Antibody Fv variants against mycoredoxin

The target is mycoredoxin from Chloroflexota: MKNNITIYGAYWCPDCRRSKRFLSEYQIAYNWIDIEQDDEARAYVEKLNHGKRIIPTITFGDGSFLVEPSNAELAKKLNLATQDAHSFHDVTIIGAGRPG

The starting Fv, with each chain numbered sequentially: VH: EVKLHQSGAELVNPGASVKISCKAPGYISTKSSMEWVKQRPGHGLEWIGEIEMSKGIINYNEKFKDKATFTADTSSNTAYMQLSSLTSDDSAVYYCAKLAEGYWGQGTTVTVSS VL: DIELTQSPSSMYASLGERVTITCKASQDILDYFNWFQQKPGKSPKTLIYHANRLMDGVPSRFSGSGSGQDYSLIISSLEFEDMGIYYCLQALITPFTFGGGTKLELK

Predicted starting complex, target first:
């Protein structure tokens, strides 16, 4: 179920860091693939994004994917799995990173 | 060697402001964050905050949110940090860095005269 | 804030000796972890990024290991130019934080 989540990204990417942190804090299992170290993964990300290398690209077991999702978008997607949406720890973190 | 180039040393009066520039070569991406770091003699290093230059997203360390203001000019690949209302506690070496990528500027010494 | 506890704070070592410096994070930082060196009057120089990746131009005698909360920097055979202060850094959770440093001196 949740073992089917894969984050394609790079460690320098702020949005990748945020999504990894969100999933880890809610103890949601995921696979991490660094596209800077994996040419096939990089090509796959480009295929999903119409030739553009956009990260994070997060794939799910149902064959769907999200591109550069917010924590709120991830929470909505994962509401199919387990998480209580009113626990907004990651939303609070986003607010701390952006005034207002 | 040094990938990021900072503006020169500043000697300033208490209460003044200073603006430090940090220029990255054009081949360095604006998609990653530019970080700012303070180092005082005998103290450790302190992260001031970061700016994602291409998106303009800024994240300040709470300790510095009333001291530092970040701006950027993506066309010249240059980030700026303004330090305001300077006191002797602001005398330090300030670095820009792309911490995730491991790049550091050469440092800018700010000395606040008494 | 994430605390990084770096050990030792200072040490003496002989040329050719294997040196290990450790850093413990107060919580899991998902390998968002760097090691850098600073010599007096100089800017920092990154040695290891993302826990175990060697920065271009850094000698292969340097390596990083660890995951989760526990990270190590290893110098397999100490050389004279390795004297200086070593720092760890976490770059997962803002504010990003630094270890207290390890001053490495020739014995």
């Amino acid at each position: 179920m949740k073992n089917n989540i894969t984050i394609y990204g790079a460690y320098w990417c702020p949005d990748c860091r945020r999504s990894k942190r969100f999933l880890s804090e809610y103890q949601i299992a995921y696979n991490w693939i660094d596209i800077e170290q994996d040419d096939e993964a990089r090509a796959y990300v480009e295929k999903l994004n119409h030739g553009k290398r956009i990260i994070p690209t997060i794939t799910f077991g149902d064959g769907s994917f999200l591109v550069e999702p917010s924590n709120a978008e991830l929470a909505k997607k994962l509401n199919l799995a387990t998480q209580d949406a009113h626990s907004f720890h990651d939303v609070t973190i986003i607010g701390a990173g952006r005034p207002g | 060697e040094v990938k990021l180039h900072q503006s020169g040393a500043e000697l300033v009066n208490p209460g003044a402001s200073v603006k430090i520039s940090c220029k990255a070569p054009g081949y360095i991406s604006t998609k990653s964050s530019m970080e700012w770091v303070k180092q005082r003699p005998g103290h450790g290093l302190e992260w001031i905050g970061e700016i994602e230059m291409s998106k303009g997203i800024i994240n300040y360390n709470e300790k510095f949110k009333d001291k530092a203001t970040f701006t950027a000019d993506t066309s010249s690949n240059t980030a700026y940090m303004q330090l305001s209302s300077l006191t002797s506690d602001d005398s330090a070496v300030y670095y820009c860095a792309k911490l995730a990528e491991g790049y550091w500027g050469q440092g800018t010494t700010v000395t606040v005269s008494s | 804030d994430i605390e990084l506890t770096q050990s030792p704070s200072s040490m003496y070592a002989s040329l050719g000796e294997r040196v290990t410096i450790t850093c413990k994070a107060s919580q899991d930082i998902l390998d968002y972890f760097n090691w850098f060196q600073q010599k007096p009057g100089k800017s920092p120089k990154t040695l290891i990024y993302h826990a175990n990746r060697l920065m271009d131009g850094v000698p292969s005698r340097f390596s990083g290991s660890g995951s989760g909360q526990d990270y190590s920097l290893i110098i397999s055979s100490l050389e004279f130019e390795d004297m200086g202060i070593y720092y760890c850094l976490q770059a997962l959770i803002t504010p990003f934080t630094f270890g207290g440093g390890t001053k490495l001196e020739l014995k």

All structures and binding effects here are computational predictions, with no experimental measurements behind them.

1. Q: Evaluate light-chain Y32P+R53G against the starting reference: a better, worse or equivalent predicted binder? A: Far worse. Tyr32 in CDR-L1 packs against target Tyr11, Arg17 and Lys20, while Arg53 in CDR-L2 forms a salt bridge with target Asp34. Neither replacement keeps a steady contact, and the pose shifts. Proline and glycine probably lack the reach, and may also disturb their loops.

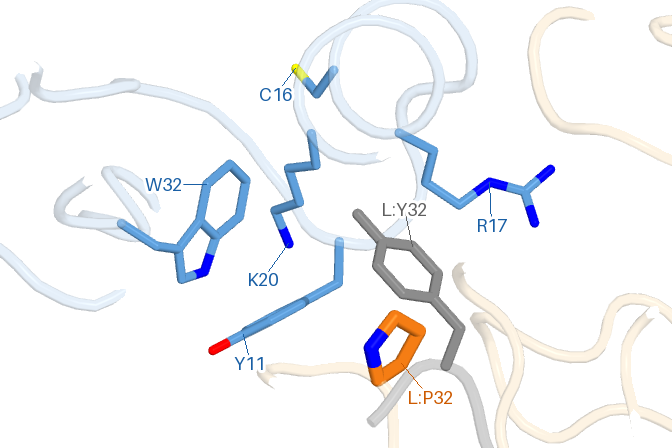
Light-chain Y32P near target Tyr11, Arg17 and Lys20, with the old side chain gray, the new one orange and the target blue. The close-ups each come from a single predicted structure, whose polar contacts are dashed; the discussion ignores those that don't recur across predictions.

2. Q: Does light-chain R53V+F96T strengthen or weaken the modelled complex? A: Weakens it. Val53 cannot pair with target Asp34, and Thr96 gives up the packing of CDR-L3 Phe96 on target Arg17. Light-chain Leu92 also loses its backbone hydrogen bond to that arginine. An aromatic face suits arginine's flat guanidinium group, so losing the ring may contribute.

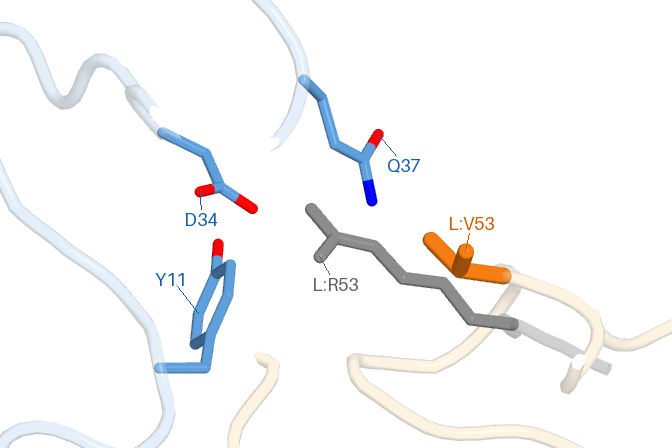
Light-chain R53V near target Tyr11, Asp34 and Gln37.

3. Q: Predicted gain, loss or no change from heavy-chain S32G + light-chain Y32G? A: Loss. Ser32 in CDR-H1 rests on target Trp12, which glycine only grazes. Removing the tyrosine ring erases its packing, and the salt bridge from heavy-chain Glu50 to target Arg17 disappears too. The mutant probably leaves too little surface against the target.

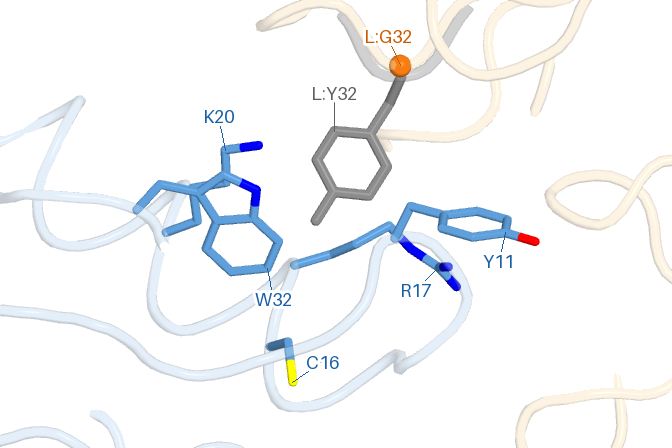
Light-chain Y32G near target Tyr11, Arg17 and Lys20.

4. Q: Should I expect light-chain Y49N+R53H to leave binding intact, or change it? A: Change it, for the better. Framework Tyr49 packs on target Tyr11, whereas Asn49 makes no steady contact, and His53 gives up the bridge to target Asp34. Light-chain Leu92 moves its backbone hydrogen bond from target Arg17 to Arg21. These contacts do not explain the gain, but show that the Asp34 bridge is dispensable. This mutant becomes the reference.

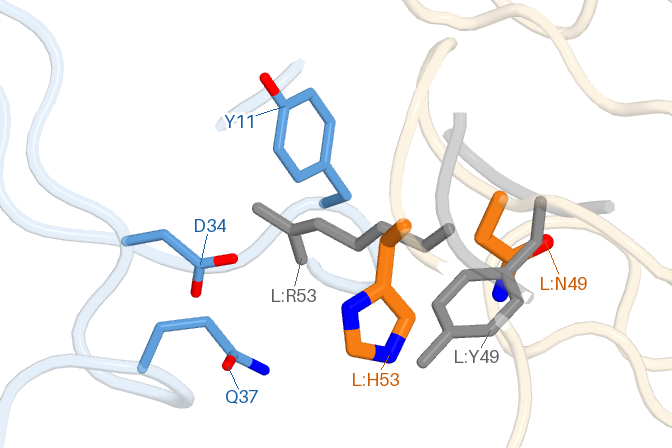
Light-chain Y49N+R53H near target Tyr11, Asp34 and Gln37.

5. Q: Evaluate heavy-chain K31Y+S32D: a better, worse or equivalent predicted binder? A: Worse. Both original CDR-H1 residues pack on target Trp12. Tyr31 loses that contact, while Asp32 keeps it but brings a negative charge against a largely nonpolar ring. Either swap could be responsible.

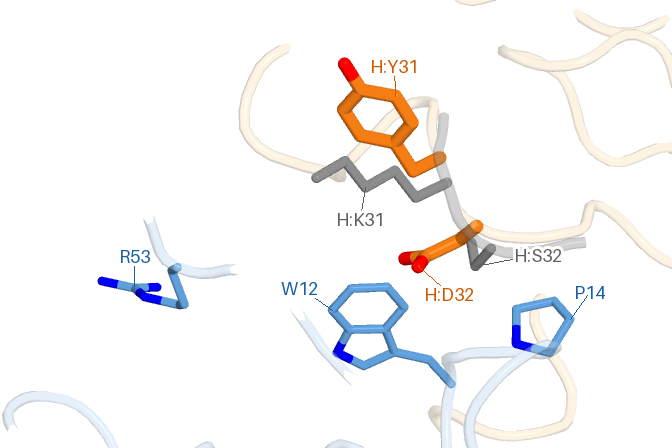
Heavy-chain K31Y+S32D near target Trp12 and Pro14.

6. Q: Does light-chain D31V+Y32W strengthen or weaken the modelled complex? A: Weakens it greatly. In CDR-L1, Val31 packs on target Tyr11, which Asp31 only brushes. The new tryptophan keeps tyrosine's partners and also reaches target Trp32, but light-chain Leu30 loses target Lys20. The bulkier ring may fit poorly despite touching more.

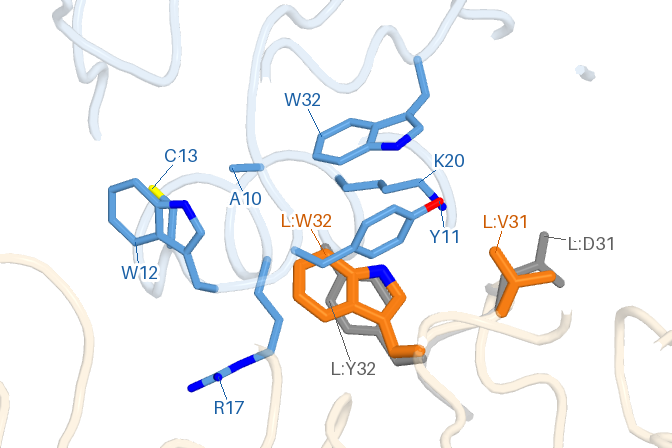
Light-chain D31V+Y32W near target Tyr11, Arg17, Lys20 and Trp32.

7. Q: Predicted gain, loss or no change from heavy-chain S32D+S33A? A: Loss. Asp32 still packs on target Trp12, Ala33 loses serine's faint touch on target Pro14, and light-chain Leu92 drops its hydrogen bond to target Arg21. Both mutants with Asp32 fare worse, suggesting that a carboxylate is unwelcome here, though neither isolates it.

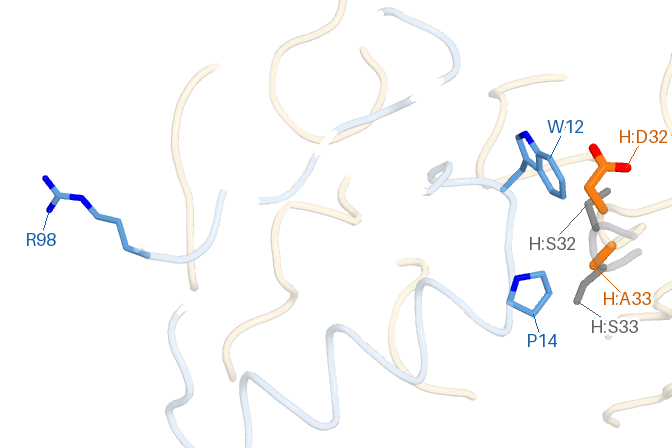
Heavy-chain S32D+S33A near target Trp12 and Pro14.

8. Q: Should I expect heavy-chain A100L + light-chain Y32W to leave binding intact, or change it? A: Change it, for the worse. Leu100 in CDR-H3 packs on target Tyr11 and Trp12, which alanine barely reaches, and the new tryptophan hydrogen-bonds to the target Tyr11 backbone. However, the pose shifts and light-chain Leu92 loses its bond to target Arg21. Enlarging both side chains may crowd the site.

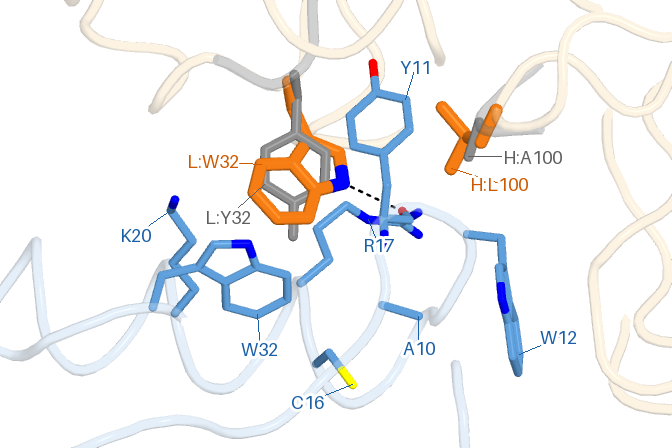
Heavy-chain A100L + light-chain Y32W near target Tyr11, Trp12 and Arg17.

9. Q: Evaluate heavy-chain S33T + light-chain F33L: a better, worse or equivalent predicted binder? A: Better. Thr33, like serine, only skims target Pro14, and light-chain position 33 has no steady contact before or after. The effect is probably indirect, through a shifted pose: light-chain Tyr32 gains a hydrogen bond to target Lys20 and light-chain Leu30 reaches target Arg21, although heavy-chain Glu50 loses its bridge to target Arg17. This mutant becomes the reference.

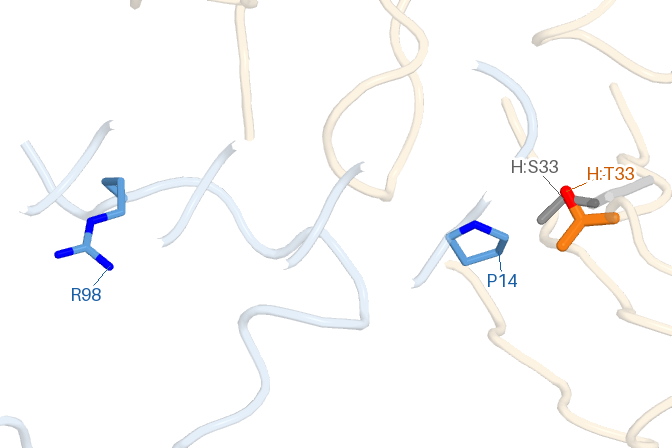
Heavy-chain S33T near target Pro14.

10. Q: Does light-chain Y32F+I93F strengthen or weaken the modelled complex? A: Weakens it. Phe32 keeps tyrosine's packing but lacks the hydroxyl for bonding to target Lys20. Phe93 in CDR-L3 packs on target Arg21, as isoleucine does. The pose shifts, and light-chain Leu30 slips off target Arg21 and Ser24. The missing hydroxyl is a plausible cause, as is the extra bulk at 93.

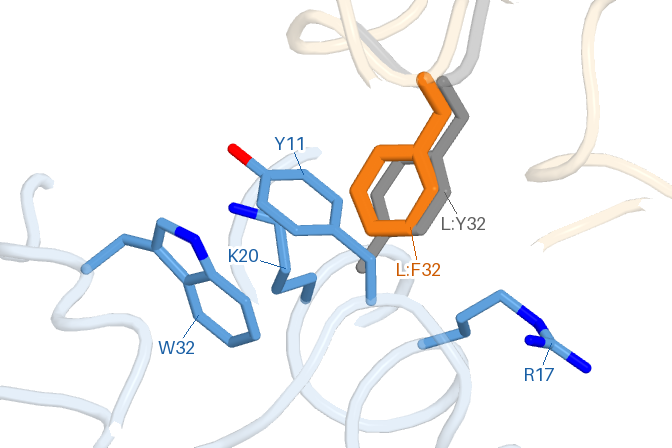
Light-chain Y32F near target Tyr11, Arg17 and Lys20.

11. Q: Predicted gain, loss or no change from heavy-chain S32W + light-chain I93Q? A: Essentially no change. The tryptophan loses serine's contact with target Trp12, while Gln93 keeps the packing on target Arg21 and adds a hydrogen bond to it. The effects may cancel, and the reference stays.

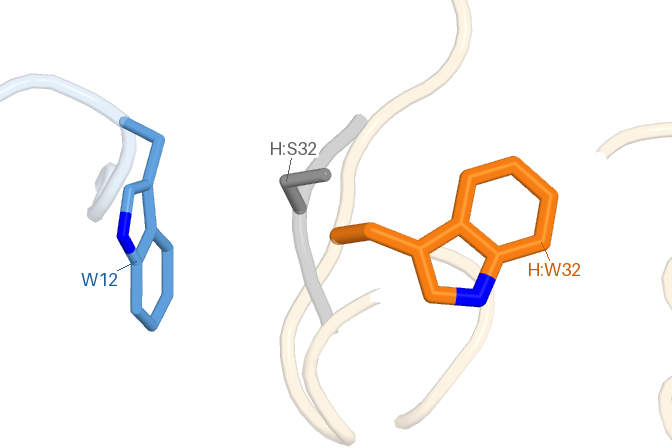
Heavy-chain S32W near target Trp12.

12. Q: Should I expect heavy-chain A100G+E101D to leave binding intact, or change it? A: Change it, for the worse. Both swaps shorten CDR-H3 side chains that pack on target Trp12. Asp101 keeps contact, but Gly100 hardly does, and the pose shifts. Losing alanine's methyl group may loosen the fit and the loop, even though heavy-chain Glu50 regains target Arg17.

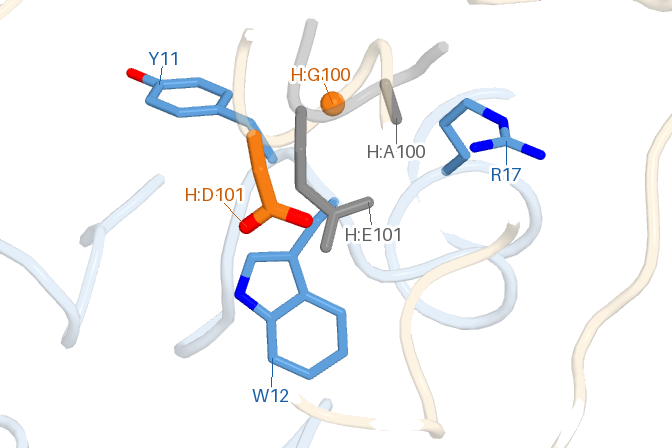
Heavy-chain A100G+E101D near target Tyr11, Trp12 and Arg17.

13. Q: Evaluate heavy-chain K55Y + light-chain L30Y: a better, worse or equivalent predicted binder? A: Far worse. In the reference, Lys55 in CDR-H2 pairs with target Asp15, and Leu30 lies along the target helix at Lys20, Arg21 and Ser24. The mutant has no reliable pose, so its contacts are unknown. Lost charge at 55 or excess bulk at 30 could be the cause.

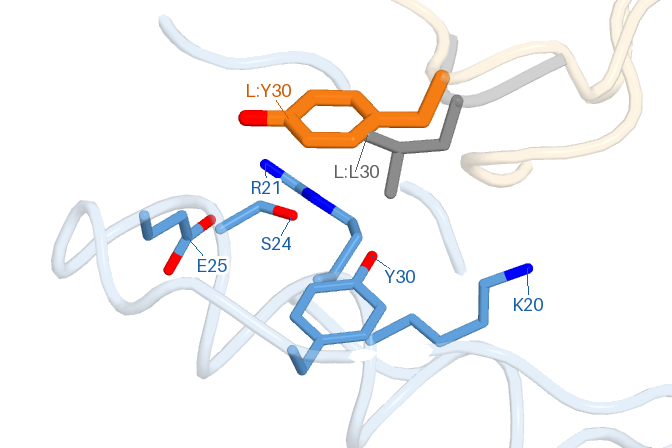
Light-chain L30Y, laid onto the reference pose, near target Lys20, Arg21 and Ser24.

14. Q: Does light-chain Y32I+T94V strengthen or weaken the modelled complex? A: Weakens it greatly. Ile32 still touches target Tyr11, Arg17 and Lys20, but offers neither a flat ring nor a hydroxyl. Position 94 in CDR-L3 makes no steady contact either way. As the pose shifts, light-chain Leu92 loses its packing on target Arg17 and Arg21. Nonpolar contact alone seems a poor substitute for tyrosine.

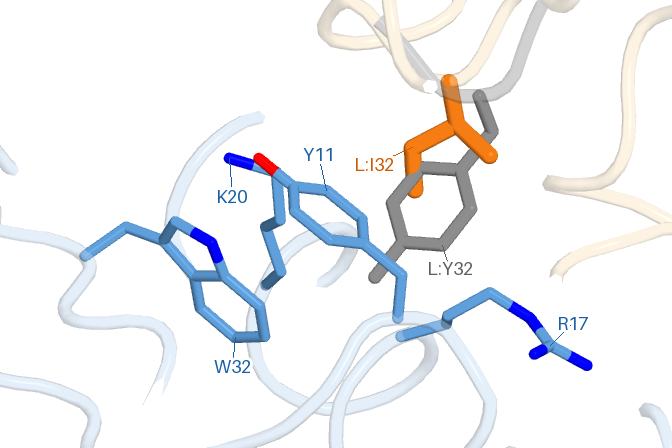
Light-chain Y32I near target Tyr11, Arg17 and Lys20.

15. Q: Predicted gain, loss or no change from heavy-chain E52W+L99D? A: Gain. Glu52 in CDR-H2 barely meets target Pro14, whereas Trp52 spreads across target Trp12, Cys13, Pro14 and Asp15. Unlike leucine, Asp99 in CDR-H3 packs on target Trp12, though it nears the like charge of target Glu36. The pose shifts, and heavy-chain Glu50 regains target Arg17. Trading an acid near target Asp15 for a broad ring plausibly helps, but neither swap is isolated. This mutant becomes the reference.

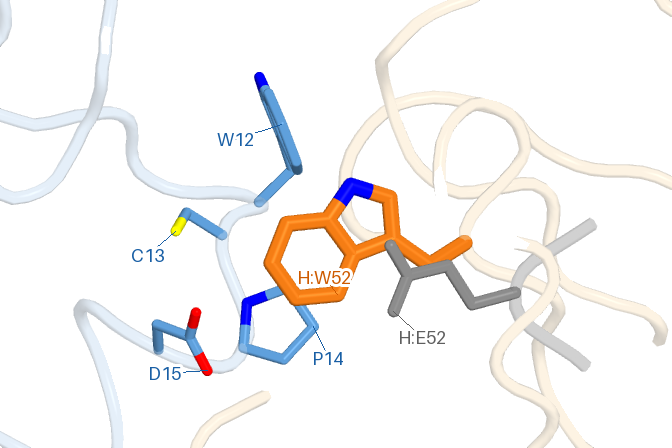
Heavy-chain E52W near target Trp12, Cys13, Pro14 and Asp15.

The best design carries heavy-chain S33T+E52W+L99D and light-chain F33L+Y49N+R53H. It has a confidently modelled interface and is predicted to bind far better than the start.

Its sequence is: VH: EVKLHQSGAELVNPGASVKISCKAPGYISTKSTMEWVKQRPGHGLEWIGEIWMSKGIINYNEKFKDKATFTADTSSNTAYMQLSSLTSDDSAVYYCAKDAEGYWGQGTTVTVSS VL: DIELTQSPSSMYASLGERVTITCKASQDILDYLNWFQQKPGKSPKTLINHANHLMDGVPSRFSGSGSGQDYSLIISSLEFEDMGIYYCLQALITPFTFGGGTKLELK

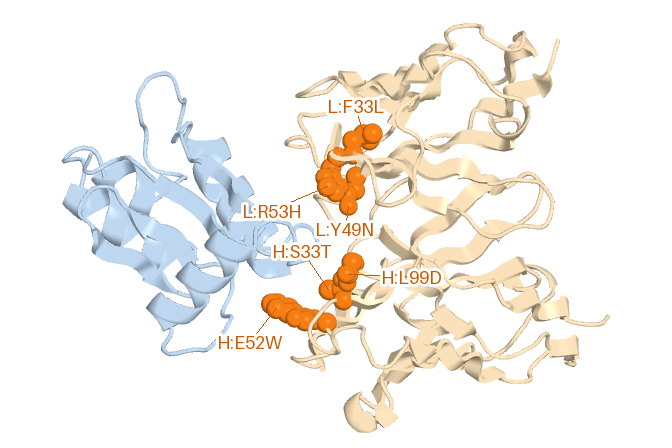
The final complex, with the target pale blue, the binder pale orange and side chains that differ from the start as orange spheres.

For this target, the predictions favor covering the stretch from Tyr11 to Asp15 and the adjoining helix. On the heavy chain, that means a broad aromatic at 52, with compact Ser32, Thr33 and Ala100 around target Trp12. Complementary charges complete the fit: Glu50 for target Arg17, and Lys55 for target Asp15 and Glu68.

On the light chain, they favor Tyr32, with its ring against target Tyr11 and Arg17 and its hydroxyl toward target Lys20. Leu30 lies along the helix, Phe96 and the Leu92 backbone meet target Arg17, and isoleucine or perhaps glutamine at 93 suits target Arg21. In the final pose, the Leu33 and His50 backbones and Asn34 hydrogen-bond to target Tyr11, while Asn49 packs on it.

The predictions argue against replacing light-chain Tyr32, placing aspartate at heavy-chain 32, resizing heavy-chain Ala100, or putting tyrosines at both heavy-chain 55 and light-chain 30. Since every swap comes paired with another, these single-position preferences remain inferences.